The surface covered by this binder is a mostly helical patch on a bacterial HTH merR-type domain-containing protein. Aromatic and aliphatic side chains fill its middle, with charged and polar residues around the rim. The binder is a 65-residue minibinder that lays two helices across it. All structures and binding outcomes here come from computation, and none was measured.

Target sequence: MYTIGQLAKRHSISRSTLIYYDRKGILKSSGRSSSNYRAYSEGDAEKLERIIIFRNSGIPLSVIAEIIDKDTDEVESALEHRLTSINQEIQRLRSQQKIIVDLIKSKDTIQNTRIITKKKWVAMLQAAGLDETGMKNWHIEFEKSCPEAHQDFLESIGIADTEIDSIRAWSKNVI

Starting binder: SELREDMEFFLPRLRRWADRLRRKIDRADRSGGSSDEDGSRNSSRRRFLRMLEAMISRLEELLSN

Co-folded model of the target and the binder:
Amino acid sequence: MYTIGQLAKRHSISRSTLIYYDRKGILKSSGRSSSNYRAYSEGDAEKLERIIIFRNSGIPLSVIAEIIDKDTDEVESALEHRLTSINQEIQRLRSQQKIIVDLIKSKDTIQNTRIITKKKWVAMLQAAGLDETGMKNWHIEFEKSCPEAHQDFLESIGIADTEIDSIRAWSKNVI
Amino acid sequence: SELREDMEFFLPRLRRWADRLRRKIDRADRSGGSSDEDGSRNSSRRRFLRMLEAMISRLEELLSN
């Protein structure tokens, strides 16, 4: 059995948080000590650990209150909803990133920036020991192995969409 | 130098691709019942992995100088 202070210290939360959970019915103590203080069982401590995991995953406390005593299907549904929300936020942030990159590239030096980025990539391949044929073979093998990753890479070094299409087209043409 | 900075920029990315490619190859090998198409895809992946590893080794050598 744990006192409220022991349980709070064990999980690095405030006593006020535990009192709040008790008032809201999220986590009630299992009993009282001989001195009439709240007493928490090992089962209560395990339930608190689950509550903290869900809270740290960003699930709202109101949702945690609804699912903490529910079956596996309801918990799984809540986690899937949270994961969907996270994926949507990632997509939003990636879209914002692309807009900022495009704004930087719309300055006077956009064409020079793209040329410089391509030149840097070519210089890196040459430093790695690839001649012109080796660079072509590198792109050919990249396209064969991981076509979506090849697209993502070419975008990441700032190559224009029309040039990406050209590179991928000849990378697919095994001559 | 500018070239050294470029190499330091790309080297972690090449390592991540090599790691992902190794995991894809290992997963396909663990499946065990490979068709000829699965074997051909893994042969292409192994060729690209060798190219990536050679590039990584060369860049590491240049950065150590």

Residues numbered above 100 belong to the target, and all others to the binder. In the starting model, the first helix set F10 against W121 and M124, and W17 against W138, F142 and F153. The second placed F48 among W138, E141, F142 and S145. Each variant was compared with the reference, the best design up to that point.

With E2→W/R47→Q/R58→W/L62→H, computed binding went down sharply. R47 had formed a salt bridge with E141, which neutral glutamine cannot do, while R58 and L62 had rested on A128 and A127. The variant could not be placed reliably, so its new contacts are unknown.

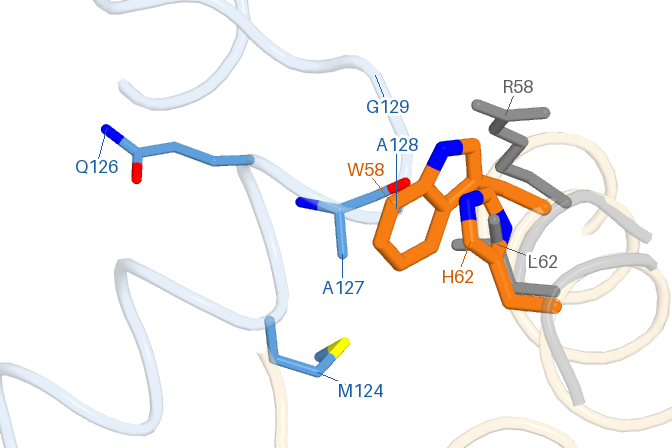
R58→W and L62→H near A127 and A128, overlaid on the earlier pose, with old side chains gray, new ones orange and target residues blue. Dashes in these pictures mark polar contacts in a single prediction; the text counts only contacts that most of the models share.

F48→L/M51→A was predicted to diminish binding severely. Both original residues had leaned on W138 and E141, and shrinking them together probably removed too much nonpolar surface. No dependable binding geometry emerged.

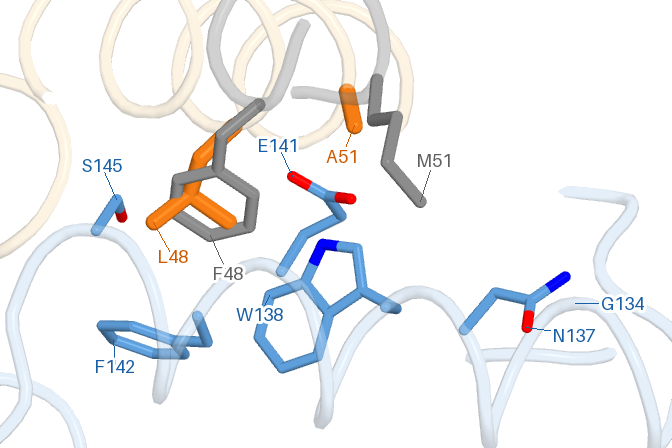
F48→L and M51→A beside W138, E141 and F142.

D6→S/F10→Y/K24→R/R47→I underperformed in silico. It shortened the residue next to K120, added a hydroxyl to the ring against W121 and M124, and removed the charge facing E141. With its placement uncertain, no single cause stands out.

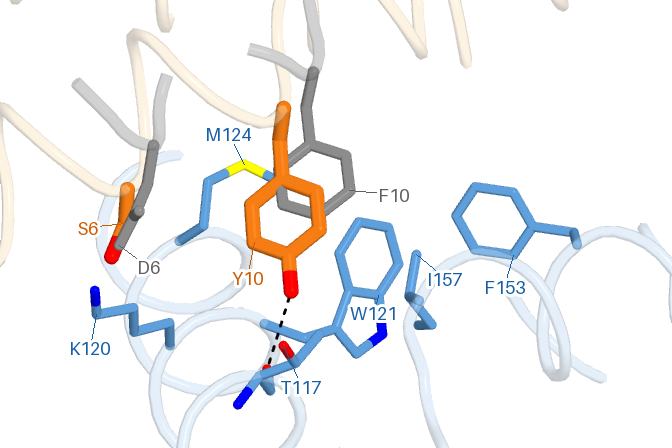
F10→Y and D6→S near K120, W121 and M124.

Predicted affinity was much higher for F9→V/W17→M, which became the reference. F9 had lacked a steady contact, whereas valine nestled against R114 and I116. Methionine kept W138 and F142 but let go of F153. Meanwhile F10 reached I116, and R13 hydrogen-bonded to S156. The smaller side chains may have let the first helix settle better, though their contributions cannot be separated.

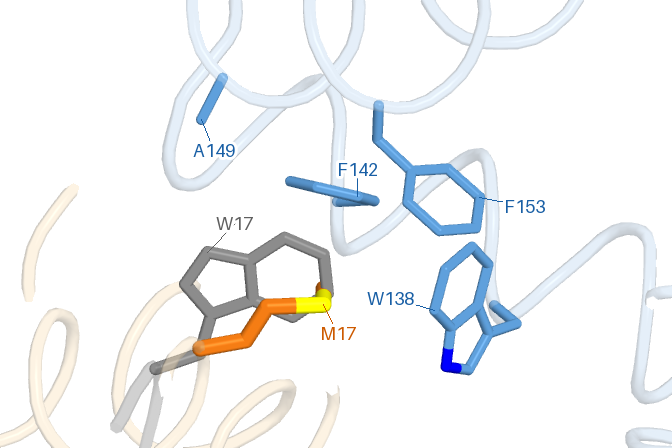
W17→M among W138, F142 and F153.

E2→Q/R13→Y/F48→K/L62→Q was predicted to bind far more weakly. It replaced the arginine bonded to S156 and put a charge where F48 had met W138 and F142. Burying lysine is usually costly, but the model offered no trustworthy arrangement to check.

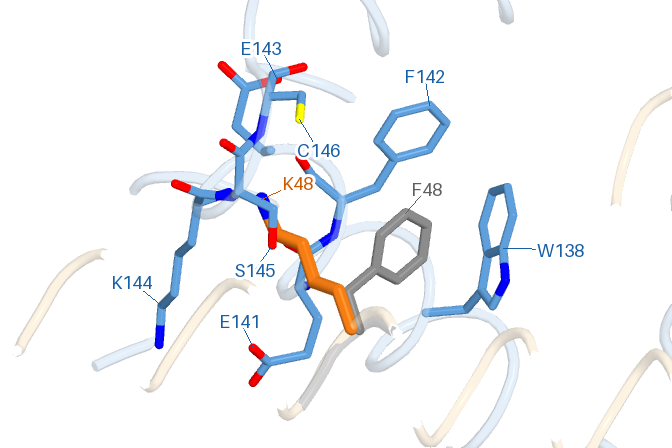
F48→K near W138, E141 and F142, overlaid on the earlier pose.

For E5→K/R58→L, computed binding went down. Leucine still touched A128, as arginine had. Lysine, however, turned the salt bridge between E5 and R114 into a meeting of positive side chains, a likely source of the decline.

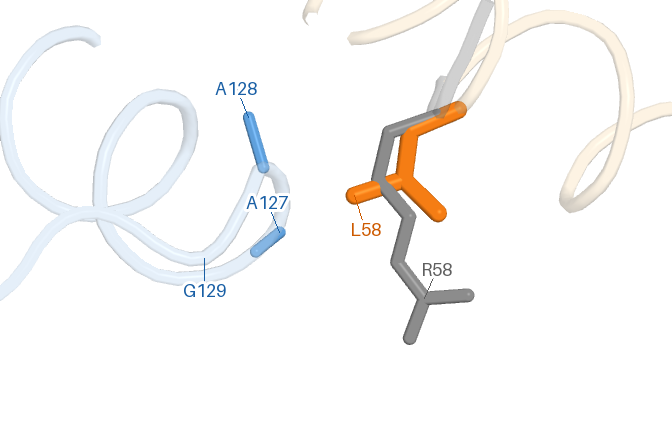
R58→L next to A127 and A128.

E5→Y/M17→W underperformed badly in silico. Tryptophan recovered its contact with F153, while tyrosine lay against R114 without the salt bridge. Either the missing charge or the restored bulk could be responsible.

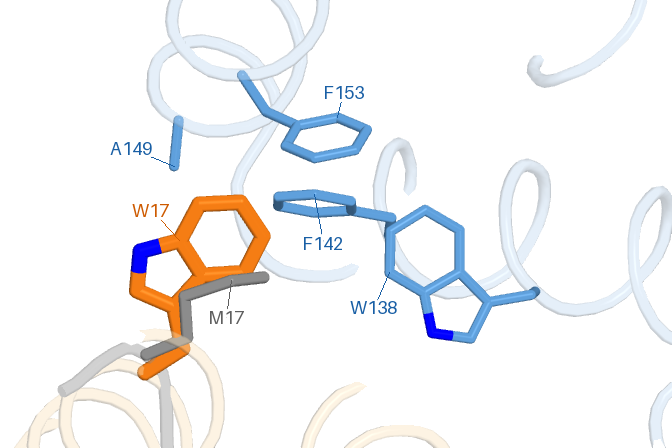
M17→W facing W138, F142 and F153.

Predicted affinity was much lower with F48→M/R58→S. Serine stayed by A128, and methionine retained W138, E141 and F142 but lost S145. L52 also parted from W138. A flexible chain may fill this site less well than a flat ring.

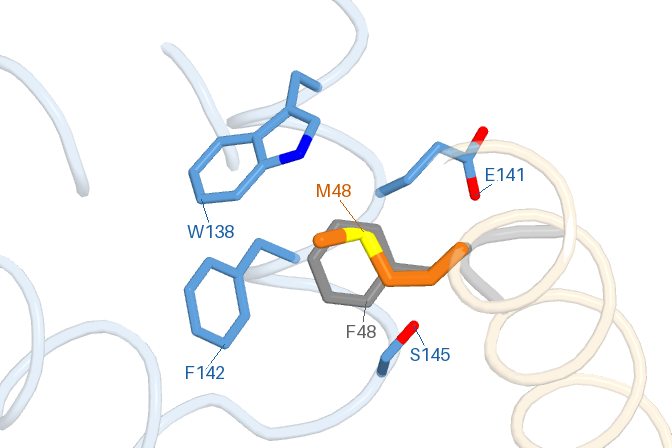
F48→M among W138, E141, F142 and S145.

E2→D/F48→H was predicted to diminish binding. Position 2 had no lasting contact before or after, which points toward the histidine. It kept phenylalanine's neighbors, but the backbone hydrogen bonds from S44 and R45 to S145 disappeared. A smaller, more polar ring seems a poorer fit here.

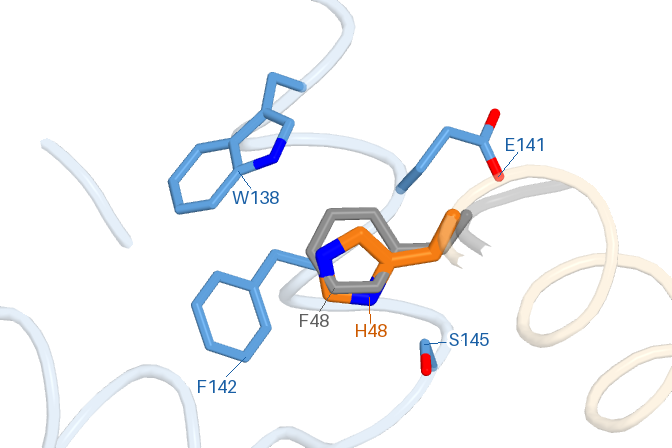
F48→H beside W138, E141, F142 and S145.

Computed binding fell steeply for D6→I/L21→H/R45→F/F48→Q. These substitutions removed the acid paired with K120, the arginine hydrogen-bonded to S145 and the ring against W138 and F142. The resulting complex was too uncertain to interpret.

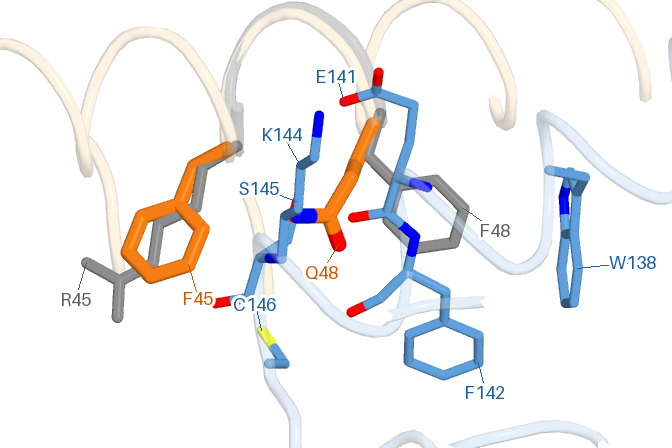
F48→Q and R45→F near F142 and S145, overlaid on the earlier pose.

L21→V/L59→W left predicted affinity about the same. Position 21 stayed at the fringe, grazing C146. Tryptophan traded A127 for W121 and hydrogen-bonded to the backbone of M124, but M17 lost W138, so gains and losses may have canceled.

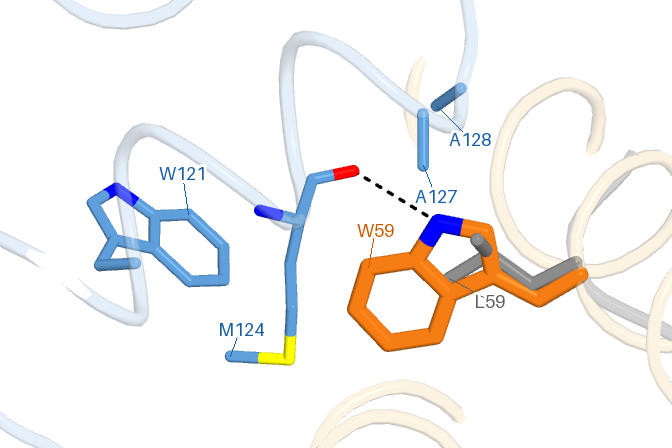
L59→W near W121, M124 and A128.

F10→L/R41→F was predicted to bind more weakly. Leucine held W121 and M124 but no longer reached I116. Phenylalanine could not reproduce the hydrogen bond from R41 to the backbone of K144, so both helices gave something up.

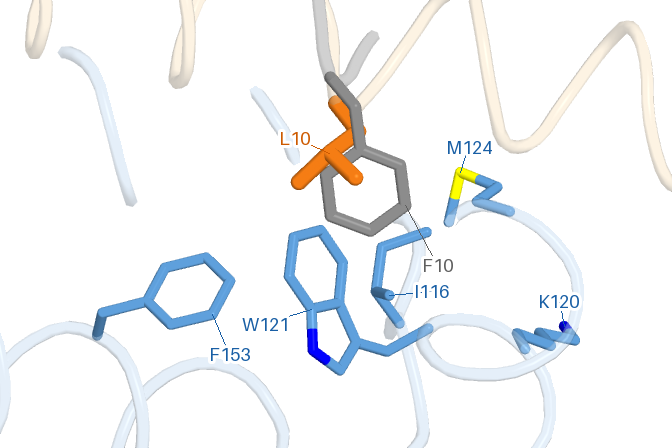
F10→L near I116, W121 and M124.

With D6→P/V9→I/F10→W/L14→K, predicted affinity was far lower. Isoleucine and tryptophan kept their predecessors' partners, but proline forfeited the salt bridge to K120 and tends to disrupt helices. Lysine also brought a charge up against F153, another plausible penalty.

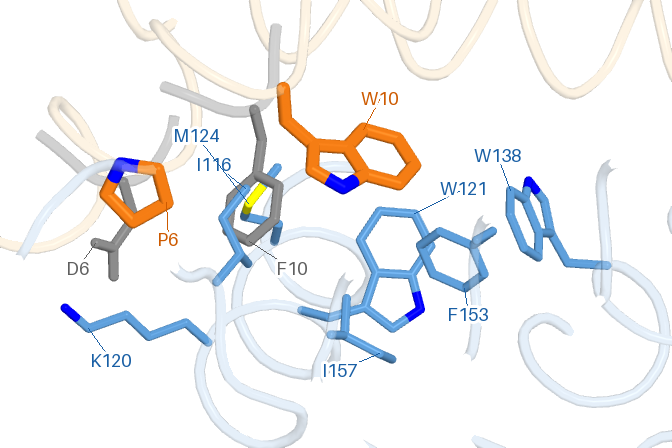
F10→W and D6→P near I116, K120 and W121.

F10→M/L59→F outperformed the reference in silico and replaced it. Methionine kept I116, W121 and M124 and extended to F153, perhaps helped by its flexibility. Phenylalanine exchanged A127 for W121 while retaining M124 and A128. The paired gain came despite the loss of the R13 hydrogen bond to S156 and the M17 contact with W138.

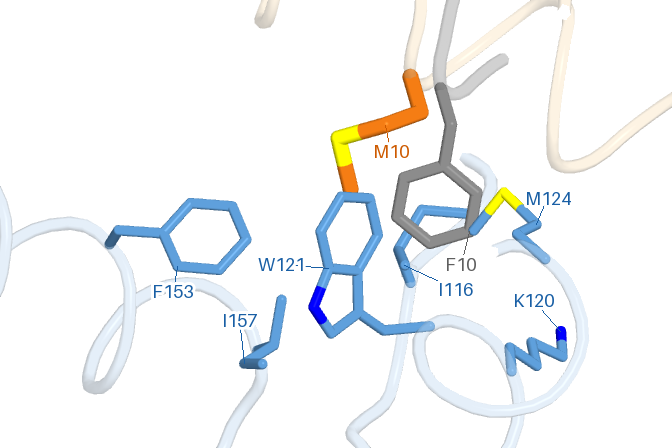
F10→M among I116, W121, M124 and F153.

Computed binding hardly moved with R41→Q/L63→V. Glutamine preserved the hydrogen bond to the backbone of K144 and added one to that of S145, suggesting that a neutral donor suffices. Position 63 remained clear of the target.

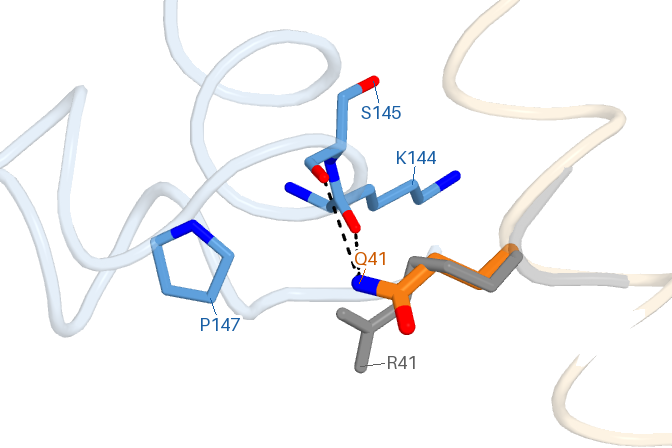
R41→Q beside K144 and S145.

L14→Y/K24→R was predicted to diminish binding. Tyrosine swapped a nonpolar contact with W121 for a hydrogen bond, and arginine drew closer to C146. Both M10 and M55 lost W121, however, so the new ring may have displaced useful packing.

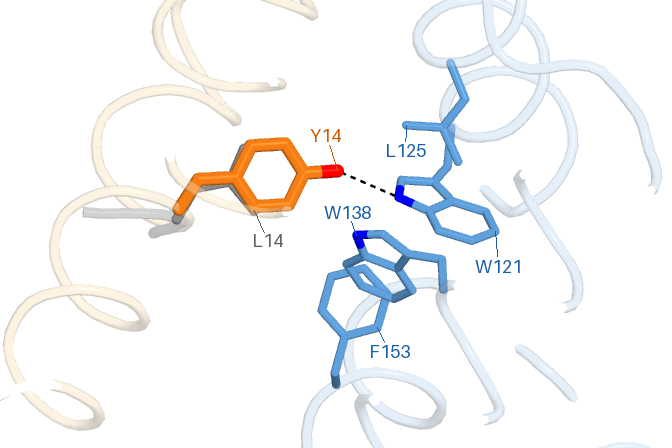
L14→Y near W121, L125 and W138.

M7→I/E8→Q performed much like the reference in silico. Isoleucine took over methionine's contact with M124, and glutamine only brushed Q111. L3 slipped off A123 with little apparent cost.

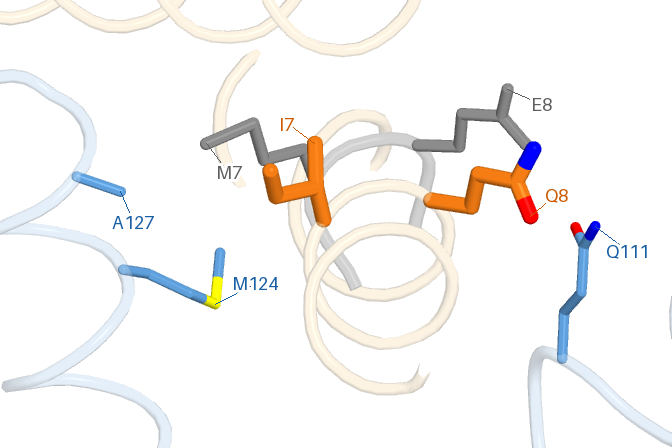
M7→I and E8→Q near Q111 and M124.

R41→Q/S44→A/L52→N/M55→L was predicted to bind more tightly and was carried forward. L52 had only skimmed W138, whereas asparagine hydrogen-bonded to it. L55 kept L125 but relinquished W121 and W138. Alanine preserved serine's contacts with K144 and S145, and Q41 bonded to the backbone of S145. Since R41→Q had appeared in a neutral variant, the other substitutions seem likelier sources of the gain.

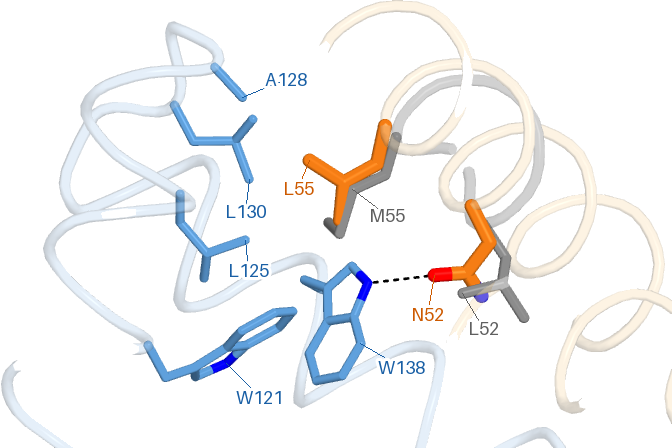
M55→L and L52→N near W121, L125 and W138.

M17→K/L21→M/F59→W/L62→F underperformed in silico. Lysine abandoned F142, and F62 lost leucine's hold on A127. M21 reached C146 and W59 hydrogen-bonded to the backbone of M124, but those additions apparently did not make up for the lost nonpolar contacts.

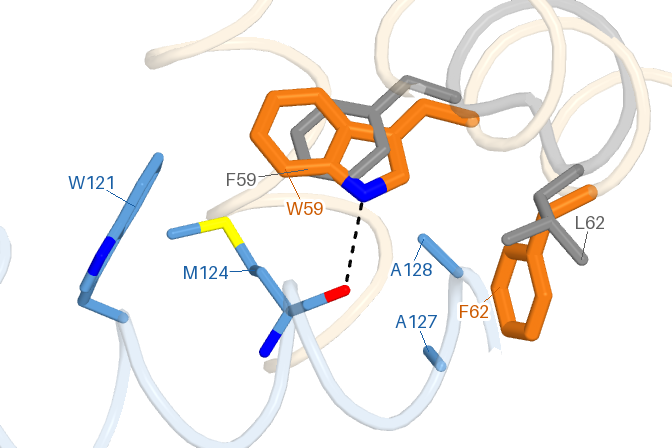
F59→W and L62→F near M124, A127 and A128.

The best design overall carried F9→V/F10→M/W17→M/R41→Q/S44→A/L52→N/M55→L/L59→F. Its predicted affinity was much higher than that of the starting binder, and its interface was modelled with confidence.

Final binder: SELREDMEVMLPRLRRMADRLRRKIDRADRSGGSSDEDGSQNSARRRFLRMNEALISRFEELLSN

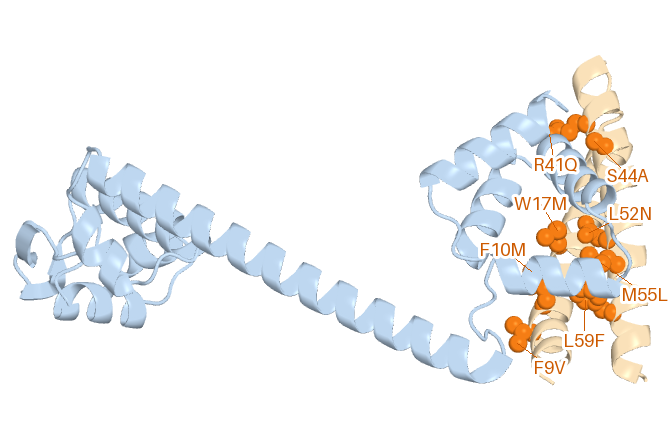
The final complex, with the target pale blue, the binder pale orange and side chains that differ from the start as orange spheres.

Against this target, the predictions favor a nonpolar center with well-placed polar edges, although substitutions came in groups and each preference is an inference. The most consistent is phenylalanine at binder position 48, against W138, E141, F142 and S145. Every variant that replaced it had lower predicted affinity. On the first helix, the predictions favor modest hydrophobic side chains: valine at 9 by R114 and I116, methionine at 10 between W121 and F153, and methionine at 17 on F142. On the second, they favor phenylalanine at 59 against W121 and M124, with M51, L55 and L62 covering W138, L125 and A127.

For polar contacts, the models favor acids at 5 and 6 facing R114 and K120, arginine at 47 facing E141, asparagine at 52 bonded to W138, and hydrogen bonds from 41, 44 and 45 to S145. They argue against lysine at 14, 17 or 48 near the target's aromatic rings, against giving up the salt bridges, and against gaining a hydrogen bond at the expense of packing around W121.